Let's begin with a phenylalanine. It sits on a strand of our target, the minor capsid protein from Eubacteriales, in an aromatic patch bordered by charged side chains.

Here is the target: MRIRYKHKLFVRSYKVGYVKSETGAVTESLETGSFFYASLHPIDQRRWRDYATLRPIERHMIIPEGFPDVIQGDKLQMKGDRRMFRVTEARKYPSHMEIEVEVQP

And here is our starting design, a helical minibinder of 83 residues: SGGSSSEKEKKKLKRVMSELFDLSNEADEYEEKYGYNVEIVRDLMKRLDVLMHMIPKGKGIDAENGKRTAERLKKRLKAIKAQ

Backbone model:
């Protein structure tokens, strides 16, 4: 069952950096960013807009409280979900923000 | 060393918030996997109370979010304990 979405979710964001190992390999590093509450809108709002190559990717729209410092390329983790999400778009409007994310492997 | 005292305070709050985030996830996992265990719930509530006291009072949106998060988790743990 059920209802793990009836309250706003507690979200932890990350800024993505890169580190180079002693061998020269480049890997991602995550630095804790902001914490905020947000409503999570399930994927039923995903619409395919054209007939070209469609890729079903799990995506969500997140409406945070306030204006957290979140931009495209950041990553998010929602309380209770072990998956990491990448921010694909962060739109600021006069009264609110909309953050689109997609799940990462 | 240079960081302002405000920046040091922000870093401490980030640490507390991250621990609170992790504690909240631990509570979710406990509830899903084990059902109600009074001793574990009491331990979680004790650890939560410590974190709540580390959140600065009256310090903007981050502290307010911390208090809100802690209160929500506390209510949830109390509800679990009452069952």
């Amino acid at each position: 069952m059920r209802i793990r979405y009836k309250h706003k979710l507690f979200v932890r964001s990350y800024k993505v950096g890169y580190v180079k190992s002693e061998t020269g390999a480049v890997t991602e590093s995550l630095e804790t960013g902001s914490f905020f509450y947000a409503s999570l809108h399930p994927i039923d709002q995903r619409r395919w807009r054209d007939y070209a190559t469609l890729r079903p990717i799990e995506r969500h729209m997140i409406i945070p409280e306030g204006f957290p410092d979140v931009i495209q390329g950041d990553k998010l983790q929602m309380k209770g979900d072990r998956r990491m999400f990448r921010v694909t778009e962060a739109r600021k409007y006069p009264s609110h923000m909309e953050i689109e994310v997609e799940v990462q492997p | 060393s240079g960081g302002s005292s405000s920046e040091k305070e922000k870093k401490k709050l980030k640490r507390v918030m991250s621990e609170l985030f992790d504690l909240s996830n631990e509570a979710d996992e406990y509830e899903e996997k084990y059902g109600y265990n009074v001793e574990i719930v009491r331990d979680l509530m004790k650890r939560l109370d410590v974190l709540m006291h580390m959140i600065p009072k009256g310090k903007g949106i981050d502290a307010e979010n911390g208090k809100r998060t802690a209160e929500r988790l506390k209510k949830r743990l109390k509800a679990i304990k009452a069952q």

That phenylalanine is the target's Phe10, and the binder approaches it with helices 1 and 3. A script chooses mutations and applies them to the best design so far, which I'll call the parent sequence. Every structure and every change in binding I describe is computed, and none is measured.

## Candidate 1: p.Phe21Leu

The binder's Phe21, on helix 1, nestles among target residues Phe10, Val11, Arg12, Gln77, Met78 and Lys79. Per the model, p.Phe21Leu probably impairs recognition of the target severely. No reliable binding pose emerges, so we keep the starting design. Leucine is hydrophobic too, which suggests that this spot needs the size or flat face of the ring.

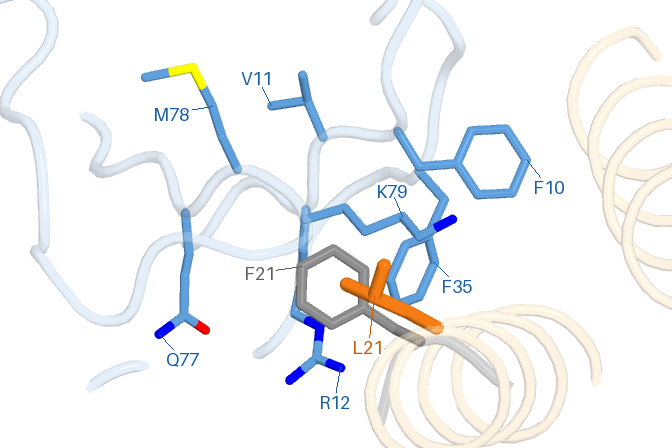
Here is p.Phe21Leu, with the old side chain gray, the new one orange, and target residues including Phe10, Arg12 and Met78 blue. Only one of the repeated predictions is pictured each time, with dashes for its possible hydrogen bonds; the discussion ignores those that don't recur across predictions.

## Candidate 2: p.Ser4Asn and p.Ser18Asn

Both mutations fall on helix 1. Ser4 has no lasting contact with the target, while Ser18 hydrogen-bonds to target Arg12 and rests against target Phe35. If you make this pair of changes, predicted binding goes up, and we have a new parent sequence.

Asn18 keeps both partners and also packs against target Thr32, with a hydrogen bond to it. Elsewhere, binder Ser24 loses its hydrogen bond to target Lys79. Since Asn4 stays unengaged, the longer reach of Asn18 is the likelier explanation, though neither mutation is tested alone.

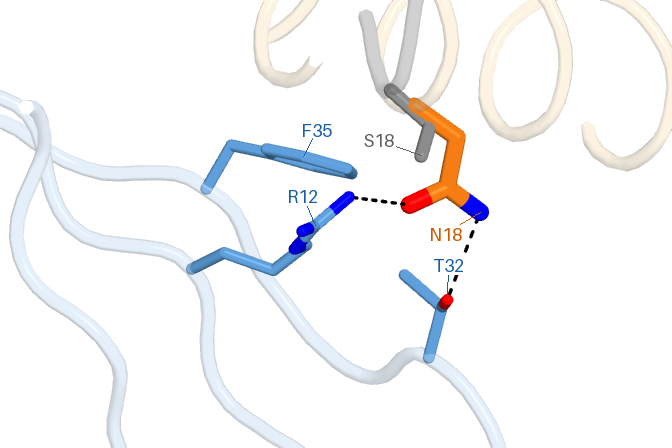
The p.Ser18Asn mutation appears with target Arg12, Thr32 and Phe35.

## Candidate 3: p.Met54Leu

Now to helix 2, where Met54 has no regular partner on the target. In the p.Met54Leu variant, the binder's modelled hold is essentially unchanged, and the parent sequence stays. Leucine finds no partner either, so the interface presumably doesn't notice the swap.

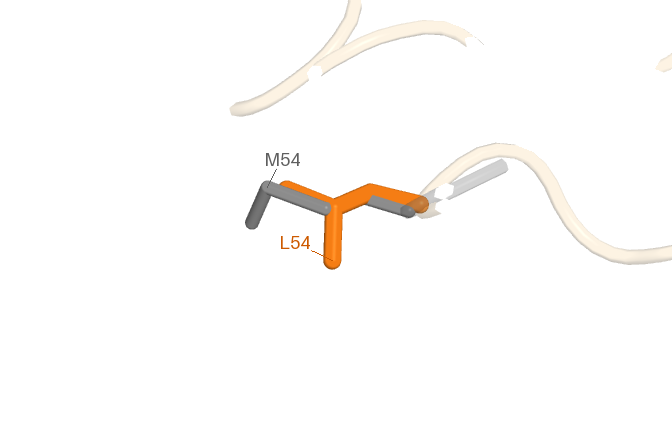
This is p.Met54Leu, with no target residue near enough to draw.

## Candidate 4: p.Asp62Glu

Asp62, on helix 3, just grazes target Phe35. According to the model, p.Asp62Glu probably impairs recognition, so we leave it behind.

The pose shifts, and Glu62 lies near the target's Asp69, another negative charge. Binder Lys14 trades its hydrogen bond to the backbone of target Thr32 for a salt bridge with target Glu31. Binder Leu20 and Ser24 settle against target Phe35 as Asn18 leaves it, and binder Met17 comes off target Phe10. Repulsion involving the longer acid may drive this rearrangement.

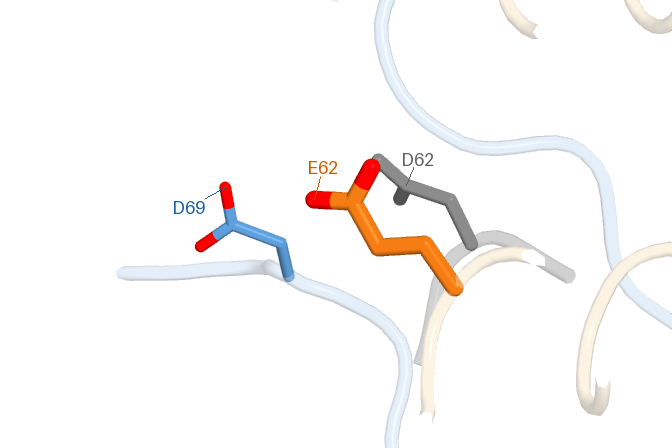
We see p.Asp62Glu beside target Asp69, with the old binder laid onto the new pose.

## Candidate 5: p.Asp28Lys, p.Asp62Glu and p.Arg68Ile

Asp28, on helix 1, forms a salt bridge with target Lys79. On helix 3, Asp62 brushes target Phe35, and Arg68 lies against target Tyr37 while pairing with target Glu65. Make all three mutations, and predicted binding goes down sharply. The model cannot place the binder with confidence, and we keep the parent sequence. Giving up both salt bridges, and setting lysine against lysine, plausibly adds to the harm of Glu62, but we can't apportion the blame.

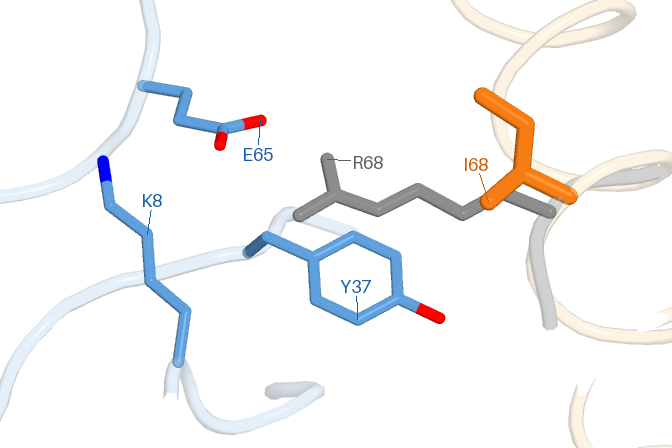
The variant is laid onto the earlier pose to show p.Arg68Ile with target Lys8, Tyr37 and Glu65.

## Candidate 6: p.Phe21Val and p.Thr69Ser

Binder Phe21 occupies its niche, which now also includes target Phe35. Thr69, on helix 3, touches target Phe10 and hydrogen-bonds to target Tyr37. In the variant with valine and serine at these positions, the computed hold is far weaker, with no dependable pose, and neither mutation is kept. Valine probably underfills the niche, as leucine seemed to, although the serine may contribute.

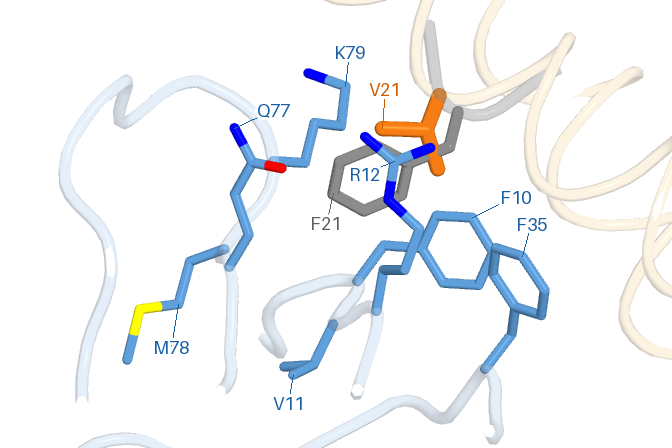
Overlaid on the earlier pose, p.Phe21Val sits among target residues including Phe10, Arg12 and Phe35.

## Candidate 7: p.Met17Leu, p.Asp62Gln and p.Lys78Arg

Met17, on helix 1, leans on target Phe10 and Phe35. On helix 3, Asp62 hardly reaches that same Phe35, and Lys78 has no stable target contact. Per the model, these mutations together probably enhance recognition, and all three enter the parent sequence.

Leu17 retains only the Phe35 contact, and Arg78 remains unengaged. Gln62 packs against target Phe35 and hydrogen-bonds to its backbone. Binder Asn65 now bonds to that backbone too, giving up its packing against target Tyr37. Glutamine offers glutamate's reach without the charge, and can donate a hydrogen bond, so it may suit this strand better. Its contribution isn't isolated, however.

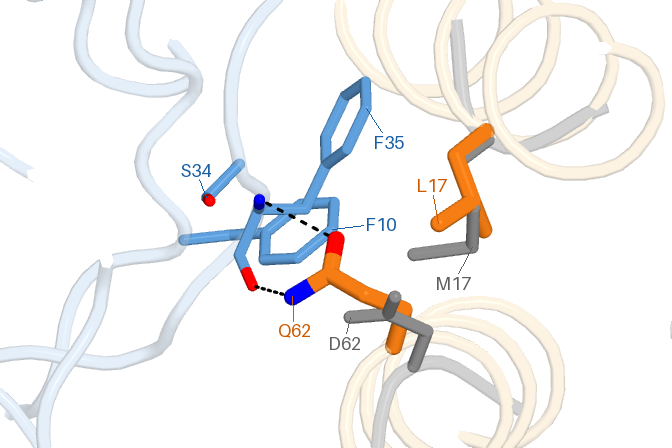
Both p.Met17Leu and p.Asp62Gln appear with target Phe10, Ser34 and Phe35.

## Candidate 8: p.Ser24Ala

Ser24, on helix 1, sits against target Lys79. If you make p.Ser24Ala in this binder, expected binding drops steeply. There is no trustworthy pose, and serine stays. Only a hydroxyl is removed, and in the parent sequence it makes no hydrogen bond to the target, so the contacts don't explain a loss this large.

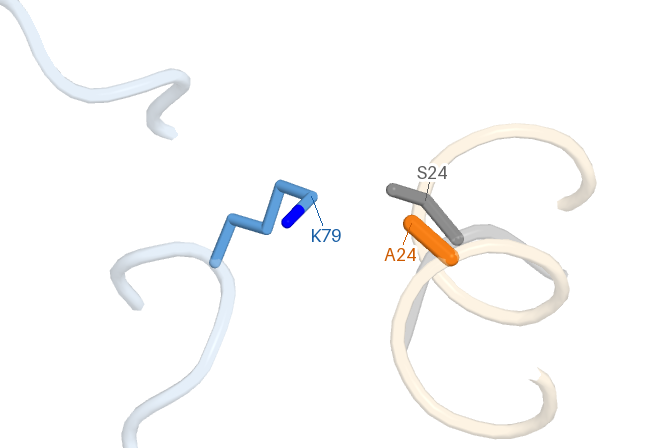
Here p.Ser24Ala is shown on the earlier pose, next to target Lys79.

## Candidate 9: p.Ser24Gln and p.Thr69Ala

Binder Ser24 touches target Lys79, while binder Thr69 meets target Phe10 and hydrogen-bonds to target Tyr37. In this double variant, the predicted hold is much weaker. No convincing complex forms, and the parent sequence stands. Glutamine might crowd a position suited to serine, but this candidate alone cannot separate the two mutations.

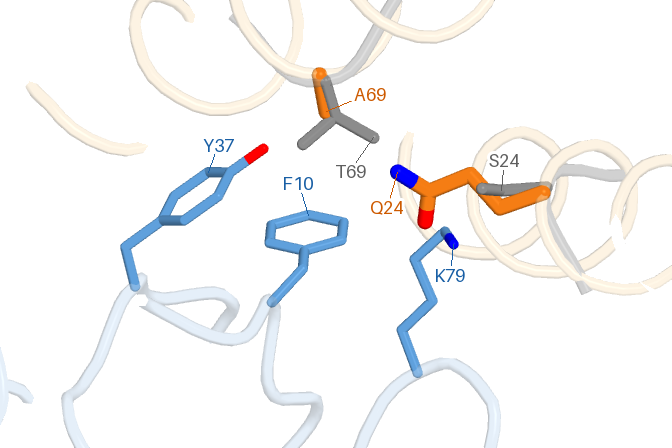
On the earlier pose, p.Thr69Ala and p.Ser24Gln appear with target Phe10, Tyr37 and Lys79.

## Candidate 10: p.Glu29Thr

In the parent sequence, Glu29 on helix 1 makes a salt bridge with target Arg82. The model says p.Glu29Thr probably impairs recognition, so we retain glutamate. Thr29 only skims the arginine, while binder Asn65 regains its packing against target Tyr37. The likely cost is the lost charge pair, which a short, neutral side chain cannot replace.

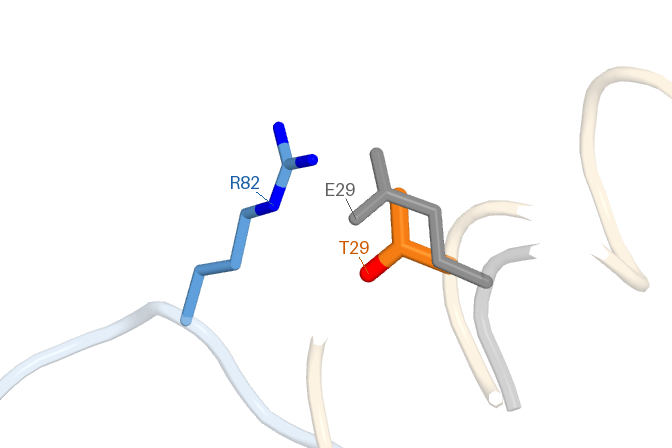
This view shows p.Glu29Thr and target Arg82.

## Candidate 11: p.Leu17Val, p.Glu29Ala and p.Arg68Ile

The binder's Leu17 rests on target Phe35, its Glu29 pairs with target Arg82, and its Arg68 engages target Tyr37 and Glu65. If you make these three mutations, computed binding falls a long way. The model finds no reliable pose, and we carry none forward. Losing salt bridges on both helices is a reasonable explanation, though the shorter valine could also matter.

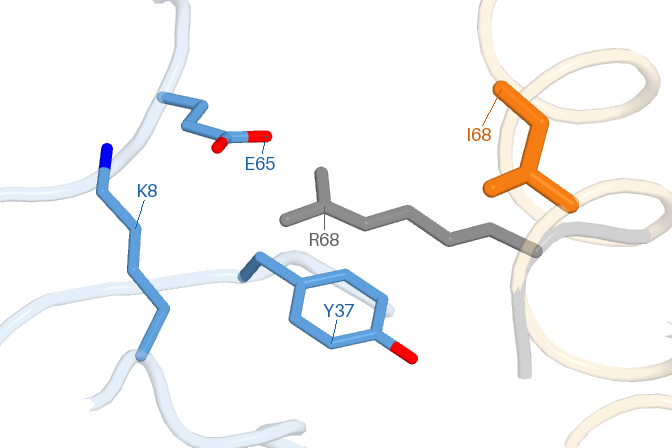
Target Lys8, Tyr37 and Glu65 are drawn around p.Arg68Ile, with the variant laid onto the earlier pose.

## Candidate 12: p.Phe21His and p.Asp22Glu

Binder Phe21 fills its niche by target Phe10, and its neighbour Asp22 forms a salt bridge with target Arg12. In the variant carrying histidine and glutamate here, the modelled hold is far weaker. Its placement is uncertain, and we discard it. Histidine is aromatic but smaller and more polar, so it may fit the niche poorly. We can't rule out a cost from lengthening the acid.

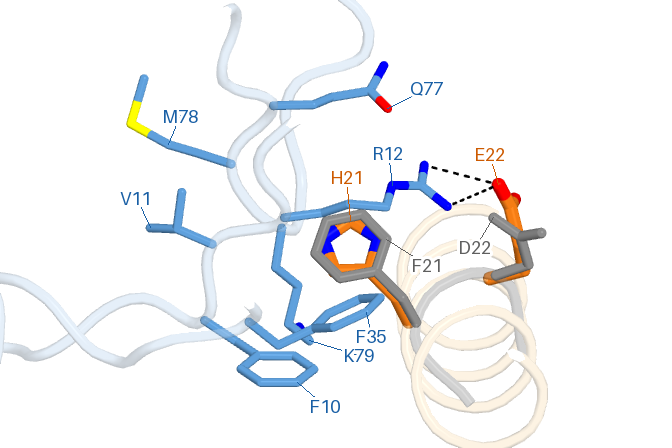
We see p.Phe21His and p.Asp22Glu with target residues including Phe10, Arg12 and Lys79.

## Candidate 13: p.Phe21Leu, p.Glu29Arg and p.Gln62Tyr

These mutations replace the binder's ring beside target Phe10, its acid paired with target Arg82, and its amide bonded to the backbone of target Phe35. Per the model, they probably impair recognition greatly, leaving no credible pose, so the parent sequence stays. Leu21 was already very damaging alone and could account for this. Arginine facing arginine may add to it, and we learn little about the tyrosine.

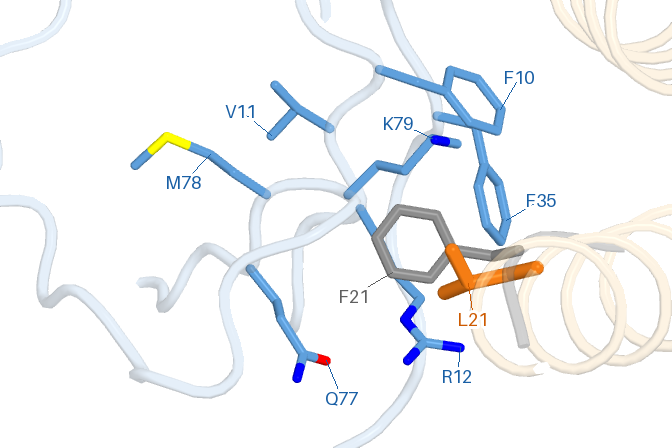
Laid onto the earlier pose, p.Phe21Leu appears with target residues including Phe10, Phe35 and Met78.

## Candidate 14: p.Thr69Ala

On helix 3, Thr69 contacts target Phe10 and hydrogen-bonds to target Tyr37. If you make p.Thr69Ala by itself, predicted binding goes up, and this becomes the parent sequence.

Ala69 still touches Phe10, and its backbone hydrogen-bonds to Tyr37, so the hydroxyl appears dispensable. Alanine's preference for helices, or its smaller size, may explain the gain. Now think back to candidate 9, which differs from this one only by p.Ser24Gln. That comparison points to the glutamine as the source of its predicted loss.

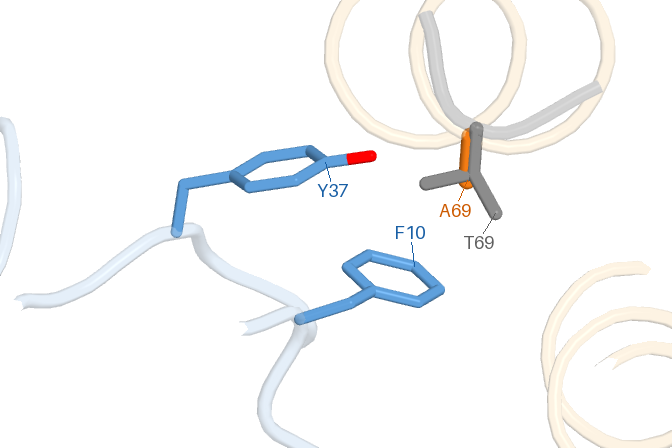
Here is p.Thr69Ala with target Phe10 and Tyr37.

## Candidate 15: p.Ser5Leu, p.Arg76Glu and p.Lys81Leu

Ser5 on helix 1 and Lys81 on helix 3 have no persistent target contacts. Arg76, also on helix 3, puts a positive charge near target Lys79. In this triple variant, the predicted hold is about the same, and we don't adopt it. Neither leucine engages the target, and Glu76 scarcely reaches Lys79, which may be why reversing the charge brings no evident benefit.

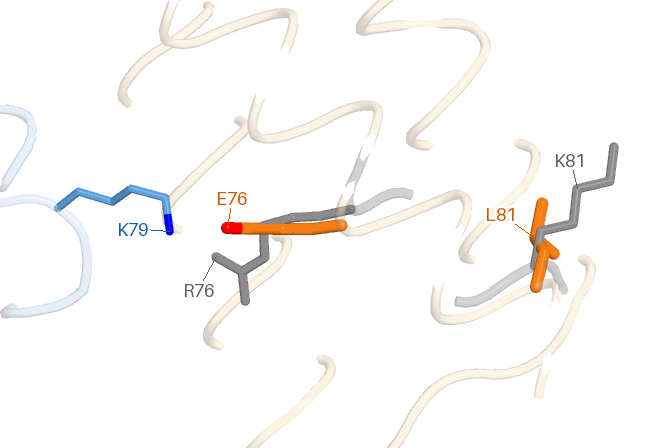
The p.Arg76Glu and p.Lys81Leu mutations are shown with target Lys79.

## Candidate 16: p.Lys11Arg and p.Lys46Arg

Neither Lys11 on helix 1 nor Lys46 on helix 2 consistently touches the target. Per the model, changing both to arginine probably leaves recognition intact, and the parent sequence remains. The arginines preserve the charge and gain no steady partner, which likely explains the result.

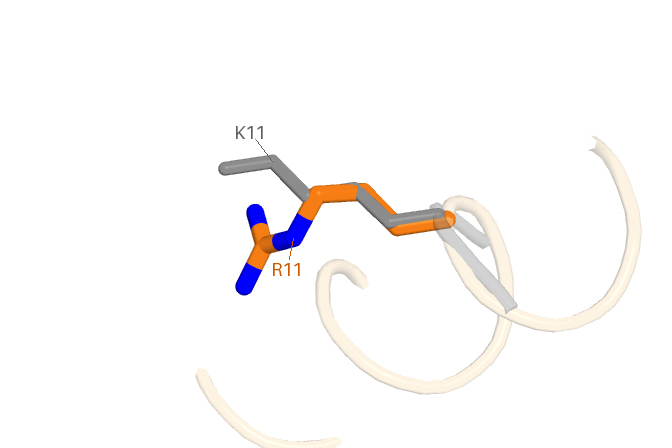
This is p.Lys11Arg, with no target residue close enough to show.

## Candidate 17: p.Glu7Ala, p.Val41Ile and p.Ala63Ser

Glu7, Val41 and Ala63 sit on helices 1, 2 and 3 respectively, all without regular target contacts. If you make these mutations, expected binding more or less stays put, and we keep the parent sequence. The replacements don't engage the target either, so they presumably have little influence on it.

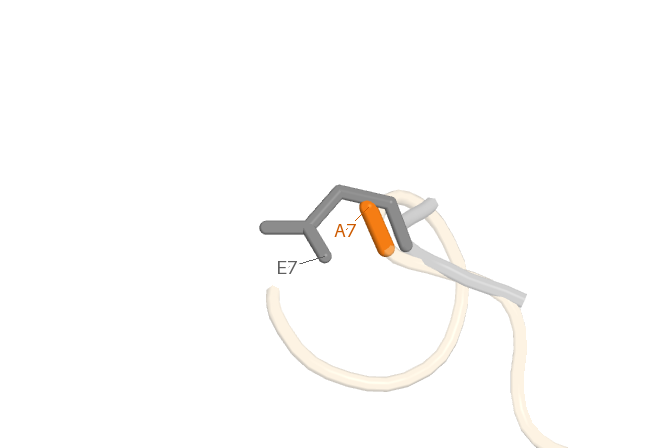
We see p.Glu7Ala, with no target residue within drawing range.

## What the target wants

The best design overall is candidate 14, predicted to bind far better than the start, with a confidently modelled interface. It carries p.Ser4Asn, p.Met17Leu, p.Ser18Asn, p.Asp62Gln, p.Thr69Ala and p.Lys78Arg.

Here is its sequence: SGGNSSEKEKKKLKRVLNELFDLSNEADEYEEKYGYNVEIVRDLMKRLDVLMHMIPKGKGIQAENGKRAAERLKKRLRAIKAQ

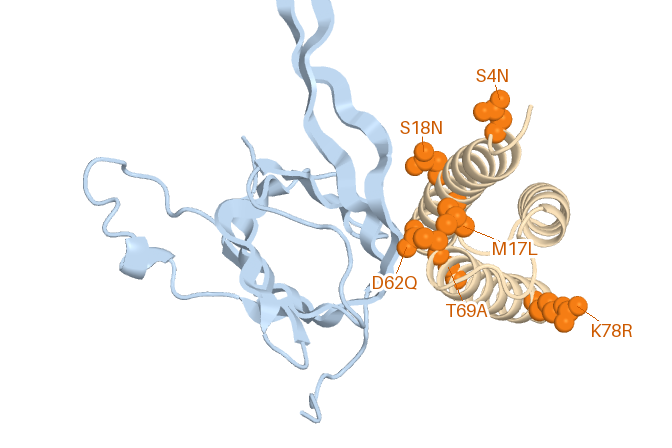
The whole final complex shows the target in pale blue and the binder in pale orange, with side chains that differ from the start as orange spheres.

So what do the predictions favor? On binder helix 1, they favor phenylalanine at 21, seated between target Phe10, Phe35 and the stretch from Gln77 to Lys79, and serine at 24, for reasons the contacts leave open. Beside these, the best design has leucine at 17 against target Phe35 and asparagine at 18 bridging target Arg12 and Thr32. Acids at 22, 28 and 29 meet target Arg12, Lys79 and Arg82, though only position 29 is tested alone.

On helix 3, the favored arrangement has neutral amides at 62 and 65 along the backbone of target Phe35, arginine at 68 against target Tyr37 and Glu65, and a small alanine at 69 over target Phe10.

The predictions argue against smaller or more polar residues at binder position 21, alanine or glutamine at 24, glutamate at 62, and giving up the salt bridges. Mutations away from the contact face, when made on their own, change predicted binding very little.